# Antibody side chains at the FliT interface

The target is the flagellar protein FliT from Amphritea.

Target sequence: MFEIIRQAFELTKQMLAAVEQNNWDEVQRLQLARQQLMQQSETLPAPTDKPTSERISQLVIAMQEMNTHIAPLLQQRRQALIKESLQNNKGRKMAKAYKTP

Starting antibody Fv, with each chain numbered sequentially: VH: QVQLQQSGAELVRPGTSVKVSCKASGYIFDEFSMEWIKQRPGQGLEWIGVIISGVPFKNYNEKFRVKATLTADKSSSTAYMQLSSLTSDDSAVYFCARGLYQYWGQGTLVTVSA VL: DIVMTQAAPSVPVTPGESVSISCRSSKSLVDSDGNTALFWFLQRPGQSPQVLIYRGSDRASGVPDRFSGSGSGTAFTLRISRVEAEDVGVYYCMQAREASFTFGSGTRLEIK

Predicted complex (target, then binder):
Amino acid sequence: MFEIIRQAFELTKQMLAAVEQNNWDEVQRLQLARQQLMQQSETLPAPTDKPTSERISQLVIAMQEMNTHIAPLLQQRRQALIKESLQNNKGRKMAKAYKTP
Amino acid sequence: QVQLQQSGAELVRPGTSVKVSCKASGYIFDEFSMEWIKQRPGQGLEWIGVIISGVPFKNYNEKFRVKATLTADKSSSTAYMQLSSLTSDDSAVYFCARGLYQYWGQGTLVTVSA
Amino acid sequence: DIVMTQAAPSVPVTPGESVSISCRSSKSLVDSDGNTALFWFLQRPGQSPQVLIYRGSDRASGVPDRFSGSGSGTAFTLRISRVEAEDVGVYYCMQAREASFTFGSGTRLEIK
């Protein structure tokens, strides 16, 4: 479990950098990769020792802190795509790809 | 707009169990933990524990490890806290809060009365 | 568990003046990355708590800059400049260095 959460943390760092650079194709790739890691973790046993649980908790806190910066920029991106799609029929197909899961 | 909507007040008898819900909206449920906080009337705050949706990871305040059970349903974006073997000491307002505490539920009053 | 101490149960203040609220921890709250794992909350009467400060000094979104946090590894201060009527409530510190996370007992801000 710890290793999967550590990898999700690393992907979140890369997402923050990609969002700041407006690299939206990379953001989408990273979101999917992180989602797949989190799905894998659902099949793993819970950690049994306190030191490992503390390390995971600290990684999750750090990931959440980065997500507070990522989430508003993703929301702004979604709104921009919806606005473009309302001005252009092609954009309706793209707006569906960015709707909530 | 992020919102956490908790279930309504509970009046229950000692020795029973109660389950409080916290429905999340306006964000991706798996990206944040859900935390639970107790506040007895006129008293301070106690941290109960944390659950992370989509990961089999929970962490509890040792004081509540037997008292509370945290669960989450990813498909409905809802977190739950079950309190068991209720006593008058469990009478309190219980809050859910999203990780980093920027968003809180409105609180659920649990009253344990004979 | 890390014990969080708020020695003053209440602090009176005159509107427009500044006030400081103190919090001490039984252990250092500095993590391996050098960050301070400390939160400050305000709970207004009849409301849910609201985060004001995280990491000891970082203001949460929407919190006015008249709120500032400072401190070292075991001693922390929340400063409120130009106190307004809406600042009335109970202020809590909380450590997130170790689960079980723990709150201070709270300090009530009272307008004279």
């Amino acid at each position: 479990m710890f290793e999967i959460i550590r990898q999700a943390f690393e992907l979140t760092k890369q997402m923050l950098a990609a969002v700041e650079q407006n690299n939206w194709d990379e953001v989408q790739r990273l979101q999917l990769a992180r989602q797949q890691l989190m799905q894998q973790s659902e099949t793993l046993p819970a950690p049994t020792d306190k030191p490992t649980s503390e390390r995971i908790s600290q990684l999750v806190i750090a990931m959440q802190e980065m997500n507070t910066h990522i989430a508003p920029l993703l929301q702004q991106r979604r709104q921009a795509l919806i606005k473009e799609s309302l001005q252009n029929n092609k954009g309706r197909k793209m707006a569906k790809a960015y709707k909530t899961p | 707009q992020v919102q956490l909507q908790q279930s309504g007040a509970e009046l229950v008898r000692p020795g029973t169990s109660v389950k409080v819900s916290c429905k999340a909206s306006g964000y991706i449920f798996d990206e944040f933990s859900m935390e639970w906080i107790k506040q007895r009337p006129g008293q301070g705050l106690e941290w109960i524990g944390v659950i992370i949706s989509g990961v089999p990871f929970k962490n509890y305040n040792e004081k509540f490890r037997v008292k509370a059970t945290l669960t989450a349903d990813k498909s409905s974006s809802t977190a739950y806290m079950q309190l068991s073997s209720l006593t008058s000491d469990d009478s309190a307002v219980y809050f859910c809060a999203r990780g980093l505490y920027q968003y809180w539920g409105q609180g659920t009053l649990v009253t344990v009365s004979a | 568990d890390i014990v969080m101490t708020q020695a003053a149960p209440s602090v009176p203040v005159t509107p427009g003046e500044s006030v400081s609220i103190s919090c001490r921890s039984s252990k250092s709250l500095v993590d391996s990355d050098g960050n301070t794992a400390l939160f400050w909350f305000l709970q207004r009467p009849g409301q849910s708590p609201q985060v004001l400060i995280y990491r000891g000094s970082d203001r949460a979104s929407g919190v006015p800059d008249r709120f500032s946090g400072s401190g070292s590894g075991t001693a922390f201060t929340l400063r409120i400049s130009r106190v307004e009527a809406e600042d009335v409530g109970v202020y809590y510190c909380m450590q997130a260095r170790e689960a079980s996370f723990t709150f201070g007992s709270g300090t009530r801000l009272e307008i004279k």

All structures and changes in binding described here are a computer model's predictions, not measurements.

## Heavy CDR2 and nearby loops

The first design carries heavy I52F, in CDR2, where the isoleucine rests against target V60. The modelled interface improves greatly, and this becomes the working design. F52 keeps V60 and also reaches M63, while heavy N59 gains a hydrogen bond to target S57. The larger ring probably covers this hydrophobic stretch of helix more fully.

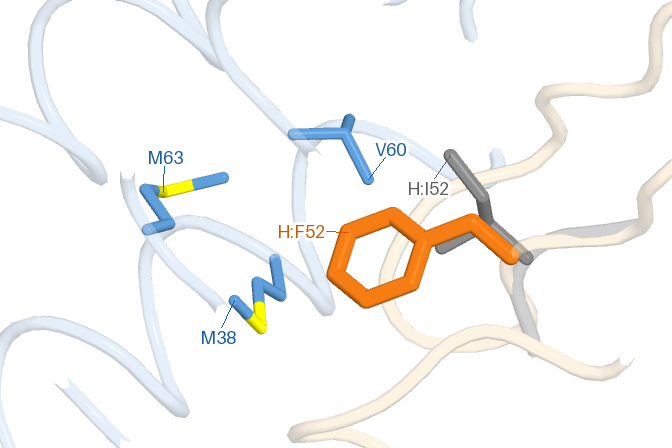
Heavy I52F with target M38, V60 and M63; close-ups show the old side chain in gray, the new one in orange and target residues in blue. Only one of the repeated predictions is pictured each time, with dashes for its possible hydrogen bonds; the text follows the consensus of the predictions, so the two can differ.

Heavy D30G, in CDR1, is paired with heavy P56S. D30 only grazes target M38, while P56 lies against M1, S41 and E42. Predicted binding is essentially unchanged, and neither replacement is kept. G30 has no stable contact and S56 retains only E42, but a new backbone hydrogen bond from heavy V55 to target S41 may offset the lost packing.

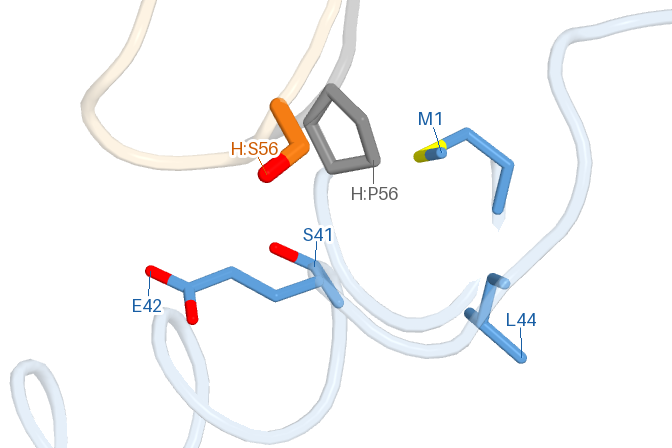
Heavy P56S with target M1, S41, E42 and L44.

Heavy G54F and light D31L replace residues at the edge of contact, the glycine near target M38 and S41 and the aspartate, in light CDR1, near Q58. The pair comes out ahead in the prediction, and both enter the working design. F54 packs against target A8, R34, L37 and M38, with a backbone hydrogen bond to S41, and light L31 settles against Q58. The salt bridge to target R34 passes from heavy E31 to D30. Added nonpolar packing is the likely benefit, although the share of each replacement is unknown.

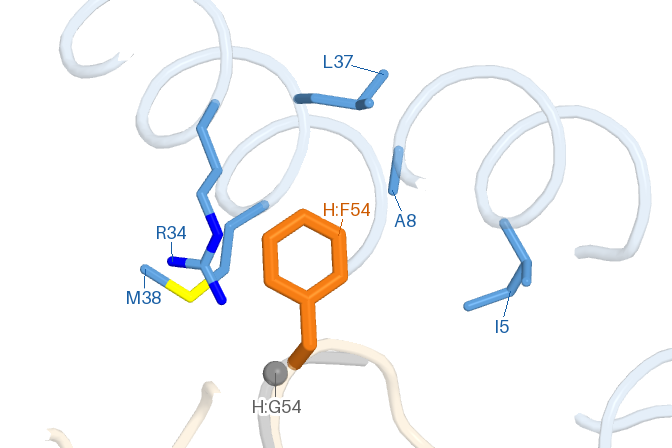
Heavy G54F with target I5, A8, R34, L37 and M38.

## Heavy CDR1 and its neighbours

Heavy S33N is combined with heavy F57L. S33 hydrogen-bonds to target Q64 through both backbone and side chain, and F57 lies against M1, P47, S53, I56 and S57. Predicted binding is sharply reduced, so the pair is dropped. N33 loses the side-chain bond, while L57 touches A46, P47 and I56 but gives up the ring's other partners. Either loss could be responsible.

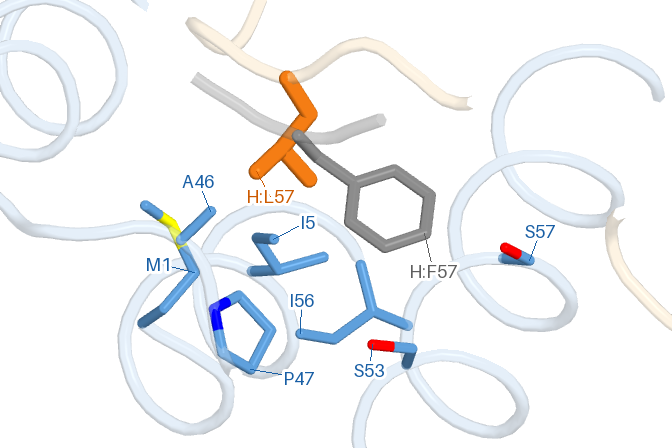
Heavy F57L with target M1, I5, A46, P47, S53, I56 and S57.

Heavy S33L alone removes the hydroxyl that bonds to target Q64. This is expected to hurt, and the serine stays. Leucine keeps the backbone bond and packs against V60 and Q64, but heavy F52 loses target M63. The extra bulk apparently cannot make up for the missing polar contact.

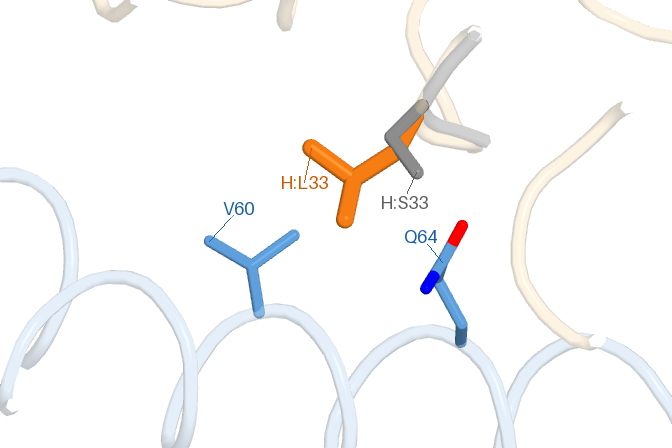
Heavy S33L with target V60 and Q64.

The next design carries heavy E31Y and, in CDR3, heavy L100F. E31 makes a backbone hydrogen bond to target N67, and L100 touches Q64 and E65. The modelled interface is about as good as before, and the working design stands. Y31 adds packing on R34 and a backbone bond to Q64, while F100 has the same partners as leucine. Heavy D30 loses its bonds to R34 and heavy F32 loses target T68, so gains and losses may cancel.

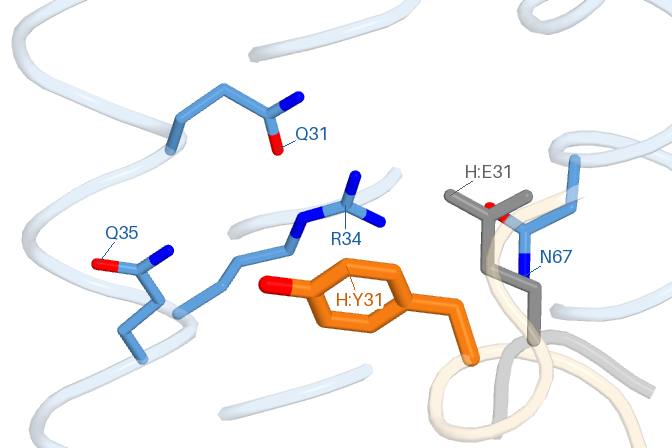
Heavy E31Y with target Q31, R34, Q35 and N67.

## The CDR3 loops and heavy position 33

Heavy G99I adds a branched side chain where glycine just brushes target Q64. The modelled interface deteriorates severely, and the replacement is discarded. I99 does pack against I61 and Q64, but heavy D30 loses its hold on target R34 and M38. Bulk here may disturb the seating of neighbouring loops, or the backbone may need glycine's flexibility.

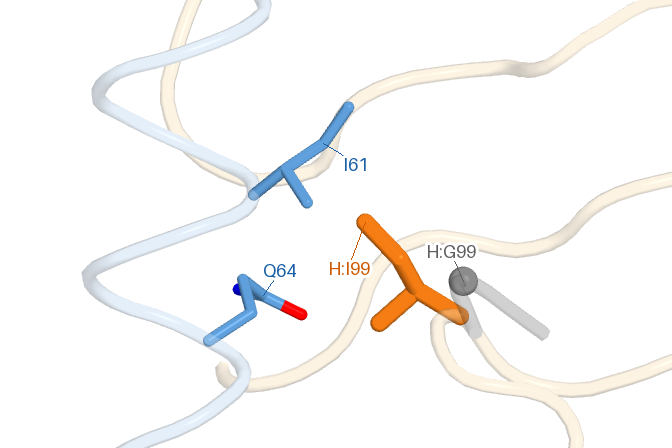
Heavy G99I with target I61 and Q64.

Light S100G alters a CDR3 residue with no lasting target contact. It is expected to make little difference and is not adopted. Glycine makes no steady contact either, consistent with a position that contributes little.

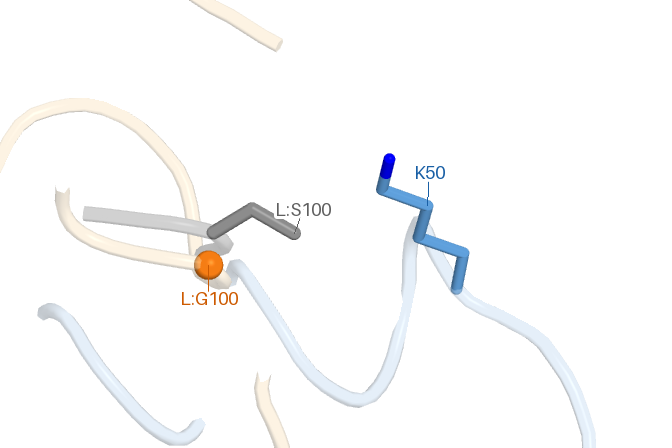
Light S100G with target K50.

Heavy S33T accompanies light F101Y. The serine hydrogen-bonds to target Q64, and the phenylalanine, in light CDR3, skims I61. Predicted binding is improved, and the working design takes both replacements. T33 preserves the backbone and side-chain bonds to Q64 and adds packing against it, while light Y101 only brushes target S57 and I61. Heavy E31 gains packing on N67, though heavy F52 loses M63. Threonine plausibly suits the site by keeping the hydroxyl and adding a methyl group, but a contribution from the tyrosine cannot be excluded.

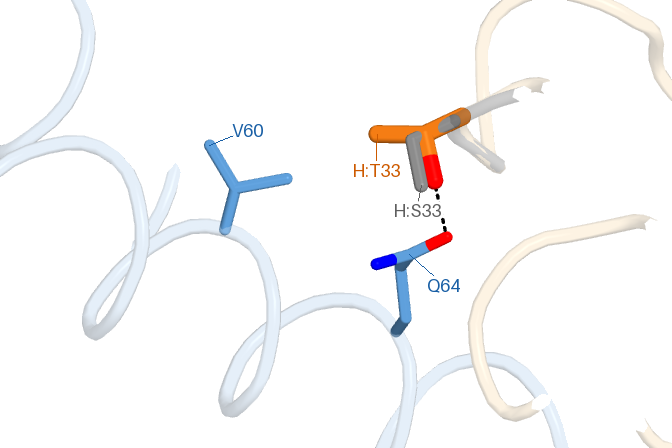
Heavy S33T with target V60 and Q64.

## Heavy CDR2 and positions around the target's Q64 helix

Heavy F54V and F57R exchange two CDR2 rings, the first lying against target A8, R34, L37 and M38, the second against M1, P47, S53 and I56. The design falls far behind in the prediction and is set aside. The model finds no reliable binding arrangement, so new contacts cannot be assigned. Shrinking one side chain and charging the other probably suits these largely nonpolar patches poorly.

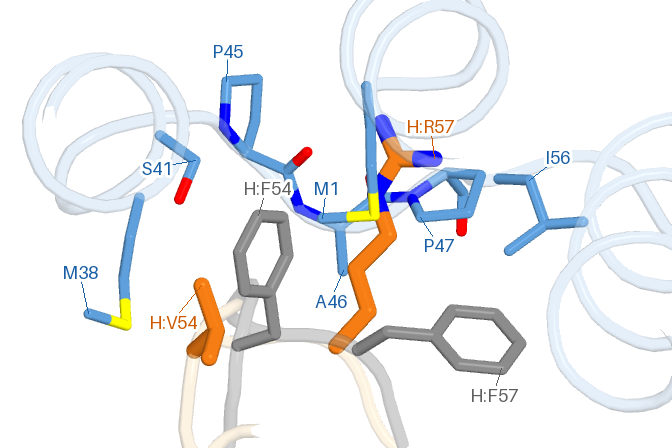
Heavy F54V and F57R, laid onto the earlier design's pose, with target M1, M38, S41, P45, A46, P47 and I56.

Heavy F57L returns, now with heavy G99S, replacing the ring beside target P47 and I56 and the glycine near Q64. The pair is expected to hurt badly and is not retained. The antibody's placement is again uncertain. Both positions have featured in earlier predicted losses, so either could be the cause.

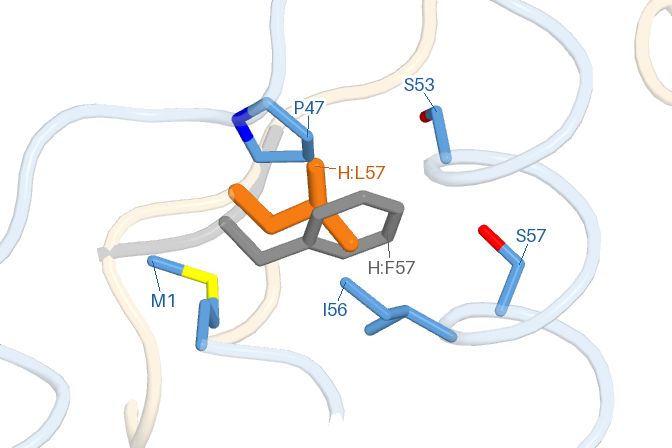
Heavy F57L with target M1, P47, S53, I56 and S57.

Heavy E31D shortens a residue that touches and backbone-bonds to target N67, while heavy G99Y enlarges the glycine near Q64. Predicted binding is greatly reduced, leaving the working design as it is. D31 forms a salt bridge with R34, and Y99 packs against I61 and Q64 and hydrogen-bonds to E65. However, heavy V55, F57 and L100 lose target M1, S53 and Q64, respectively. As with isoleucine, a side chain at heavy 99 may gain local contacts at the expense of the wider fit.

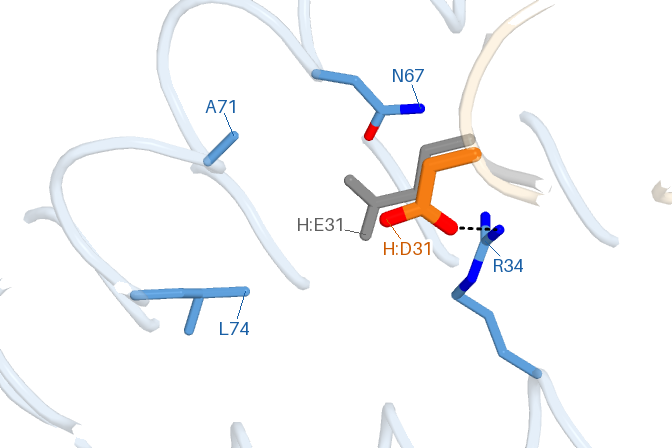
Heavy E31D with target R34, N67, A71 and L74.

In heavy V55M with F57K, the outgoing valine touches target M1, I5 and S41, and the outgoing ring touches M1, P47, S53 and I56. The modelled interface deteriorates markedly, and both replacements are rejected. No dependable pose emerges to explain this. Lysine may be a poor match for the nonpolar surface, though the longer methionine could also interfere.

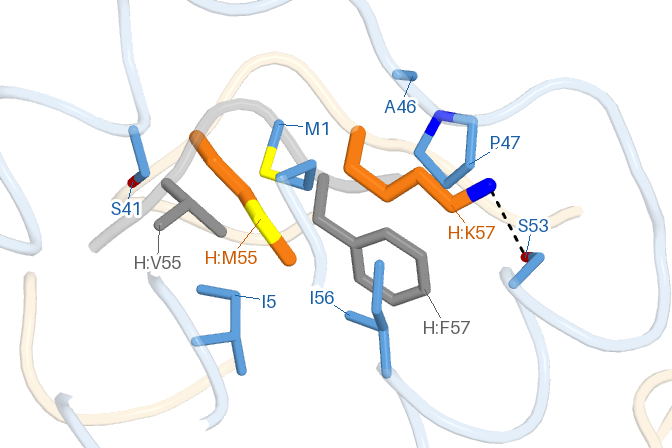
Heavy F57K and V55M with target M1, I5, S41, A46, P47, S53 and I56.

Heavy F54L is paired with light Y101F, a return to the starting residue. F54 spans target A8, R34, L37 and M38, whereas Y101 only grazes S57 and I61. This design comes out far behind in the prediction and is not carried forward. L54 keeps just R34 and M38 and lacks the backbone bond to S41, while light F101 still skims I61. The contacts suggest that leucine underfills the site, although its effect is not isolated.

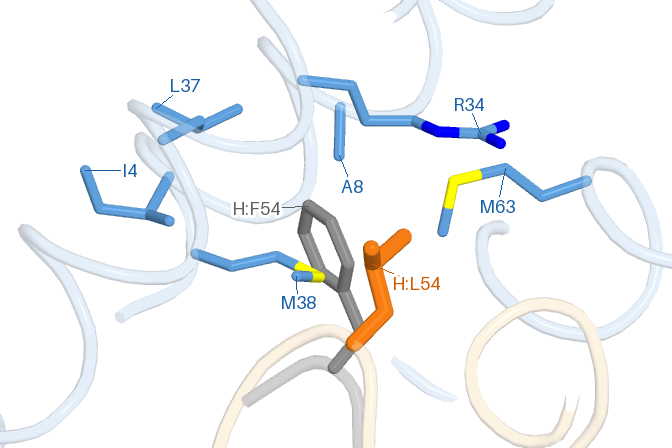
Heavy F54L with target I4, A8, R34, L37, M38 and M63.

## Heavy position 32 and accompanying sites

Heavy E31W and F32N replace the glutamate beside target N67 and the ring that covers Q64, N67 and T68. Predicted binding is reduced, and the pair is left out. W31 lies against A8 and R34, and heavy F54 loses R34. N32 makes only glancing contact with Q64 and the target's terminal P101. Lost coverage of the helix and competition between W31 and F54 are both plausible causes.

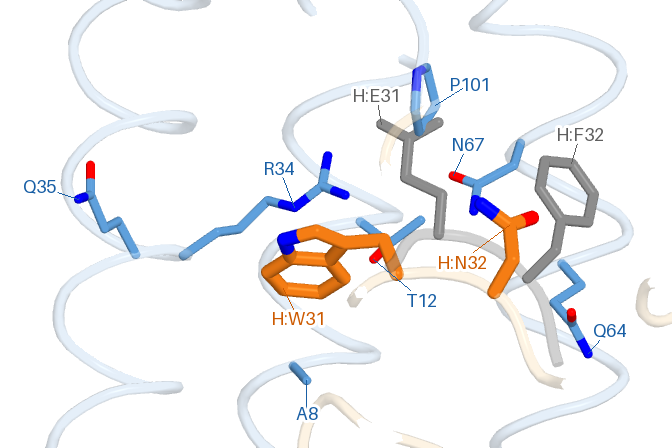
Heavy E31W and F32N with target A8, T12, R34, Q35, Q64, N67 and P101.

Heavy F32T and F57T substitute threonine for the ring on target Q64, N67 and T68 and the ring on M1, P47, S53 and I56. The modelled interface deteriorates steeply, and neither is kept. T32 hardly reaches Q64, T57 touches only A46, and the antibody shifts, breaking the backbone bonds from heavy E31 and T33 to target N67 and Q64. The two rings probably help hold the antibody in register.

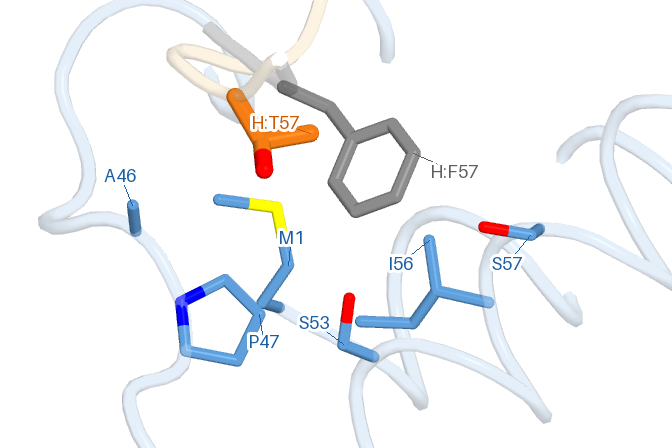
Heavy F57T with target M1, A46, P47, S53, I56 and S57.

## The resulting interface

The best design carries heavy S33T, I52F and G54F with light D31L and F101Y. Its predicted binding is far better than that of the starting antibody, and its interface is modelled with confidence.

Final sequence: VH: QVQLQQSGAELVRPGTSVKVSCKASGYIFDEFTMEWIKQRPGQGLEWIGVIFSFVPFKNYNEKFRVKATLTADKSSSTAYMQLSSLTSDDSAVYFCARGLYQYWGQGTLVTVSA VL: DIVMTQAAPSVPVTPGESVSISCRSSKSLVLSDGNTALFWFLQRPGQSPQVLIYRGSDRASGVPDRFSGSGSGTAFTLRISRVEAEDVGVYYCMQAREASYTFGSGTRLEIK

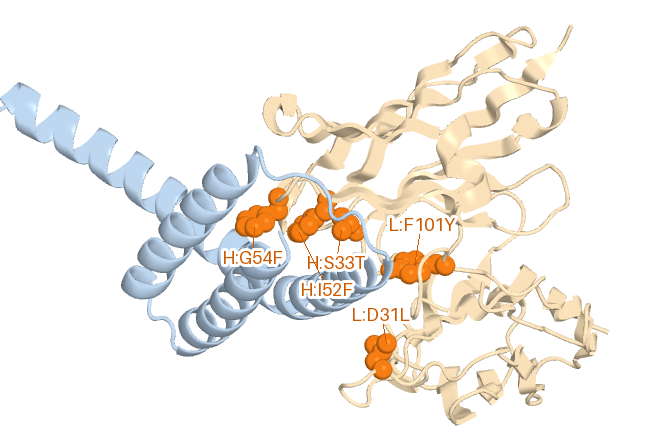
The final complex, with the target in pale blue, the antibody in pale orange and side chains that differ from the start as orange spheres.

The predictions favor aromatic packing from heavy CDR2: F52 on target I5 and V60, F54 on A8, R34, L37 and M38, and F57 on M1, P47, S53 and I56. Along the target's Q64 helix, they favor a ring at heavy 32, a small hydroxyl-bearing residue at heavy 33 and glycine at heavy 99. The retained light-chain contacts include L31 against target Q58 and a salt bridge from R55 to target E65.

The predictions argue against smaller or charged substitutes for the heavy 32, 54 and 57 rings, though these were tested only in pairs. Single replacements give more direct evidence against leucine at heavy 33 and isoleucine at heavy 99, where added local packing comes with lost contacts and weaker predicted binding.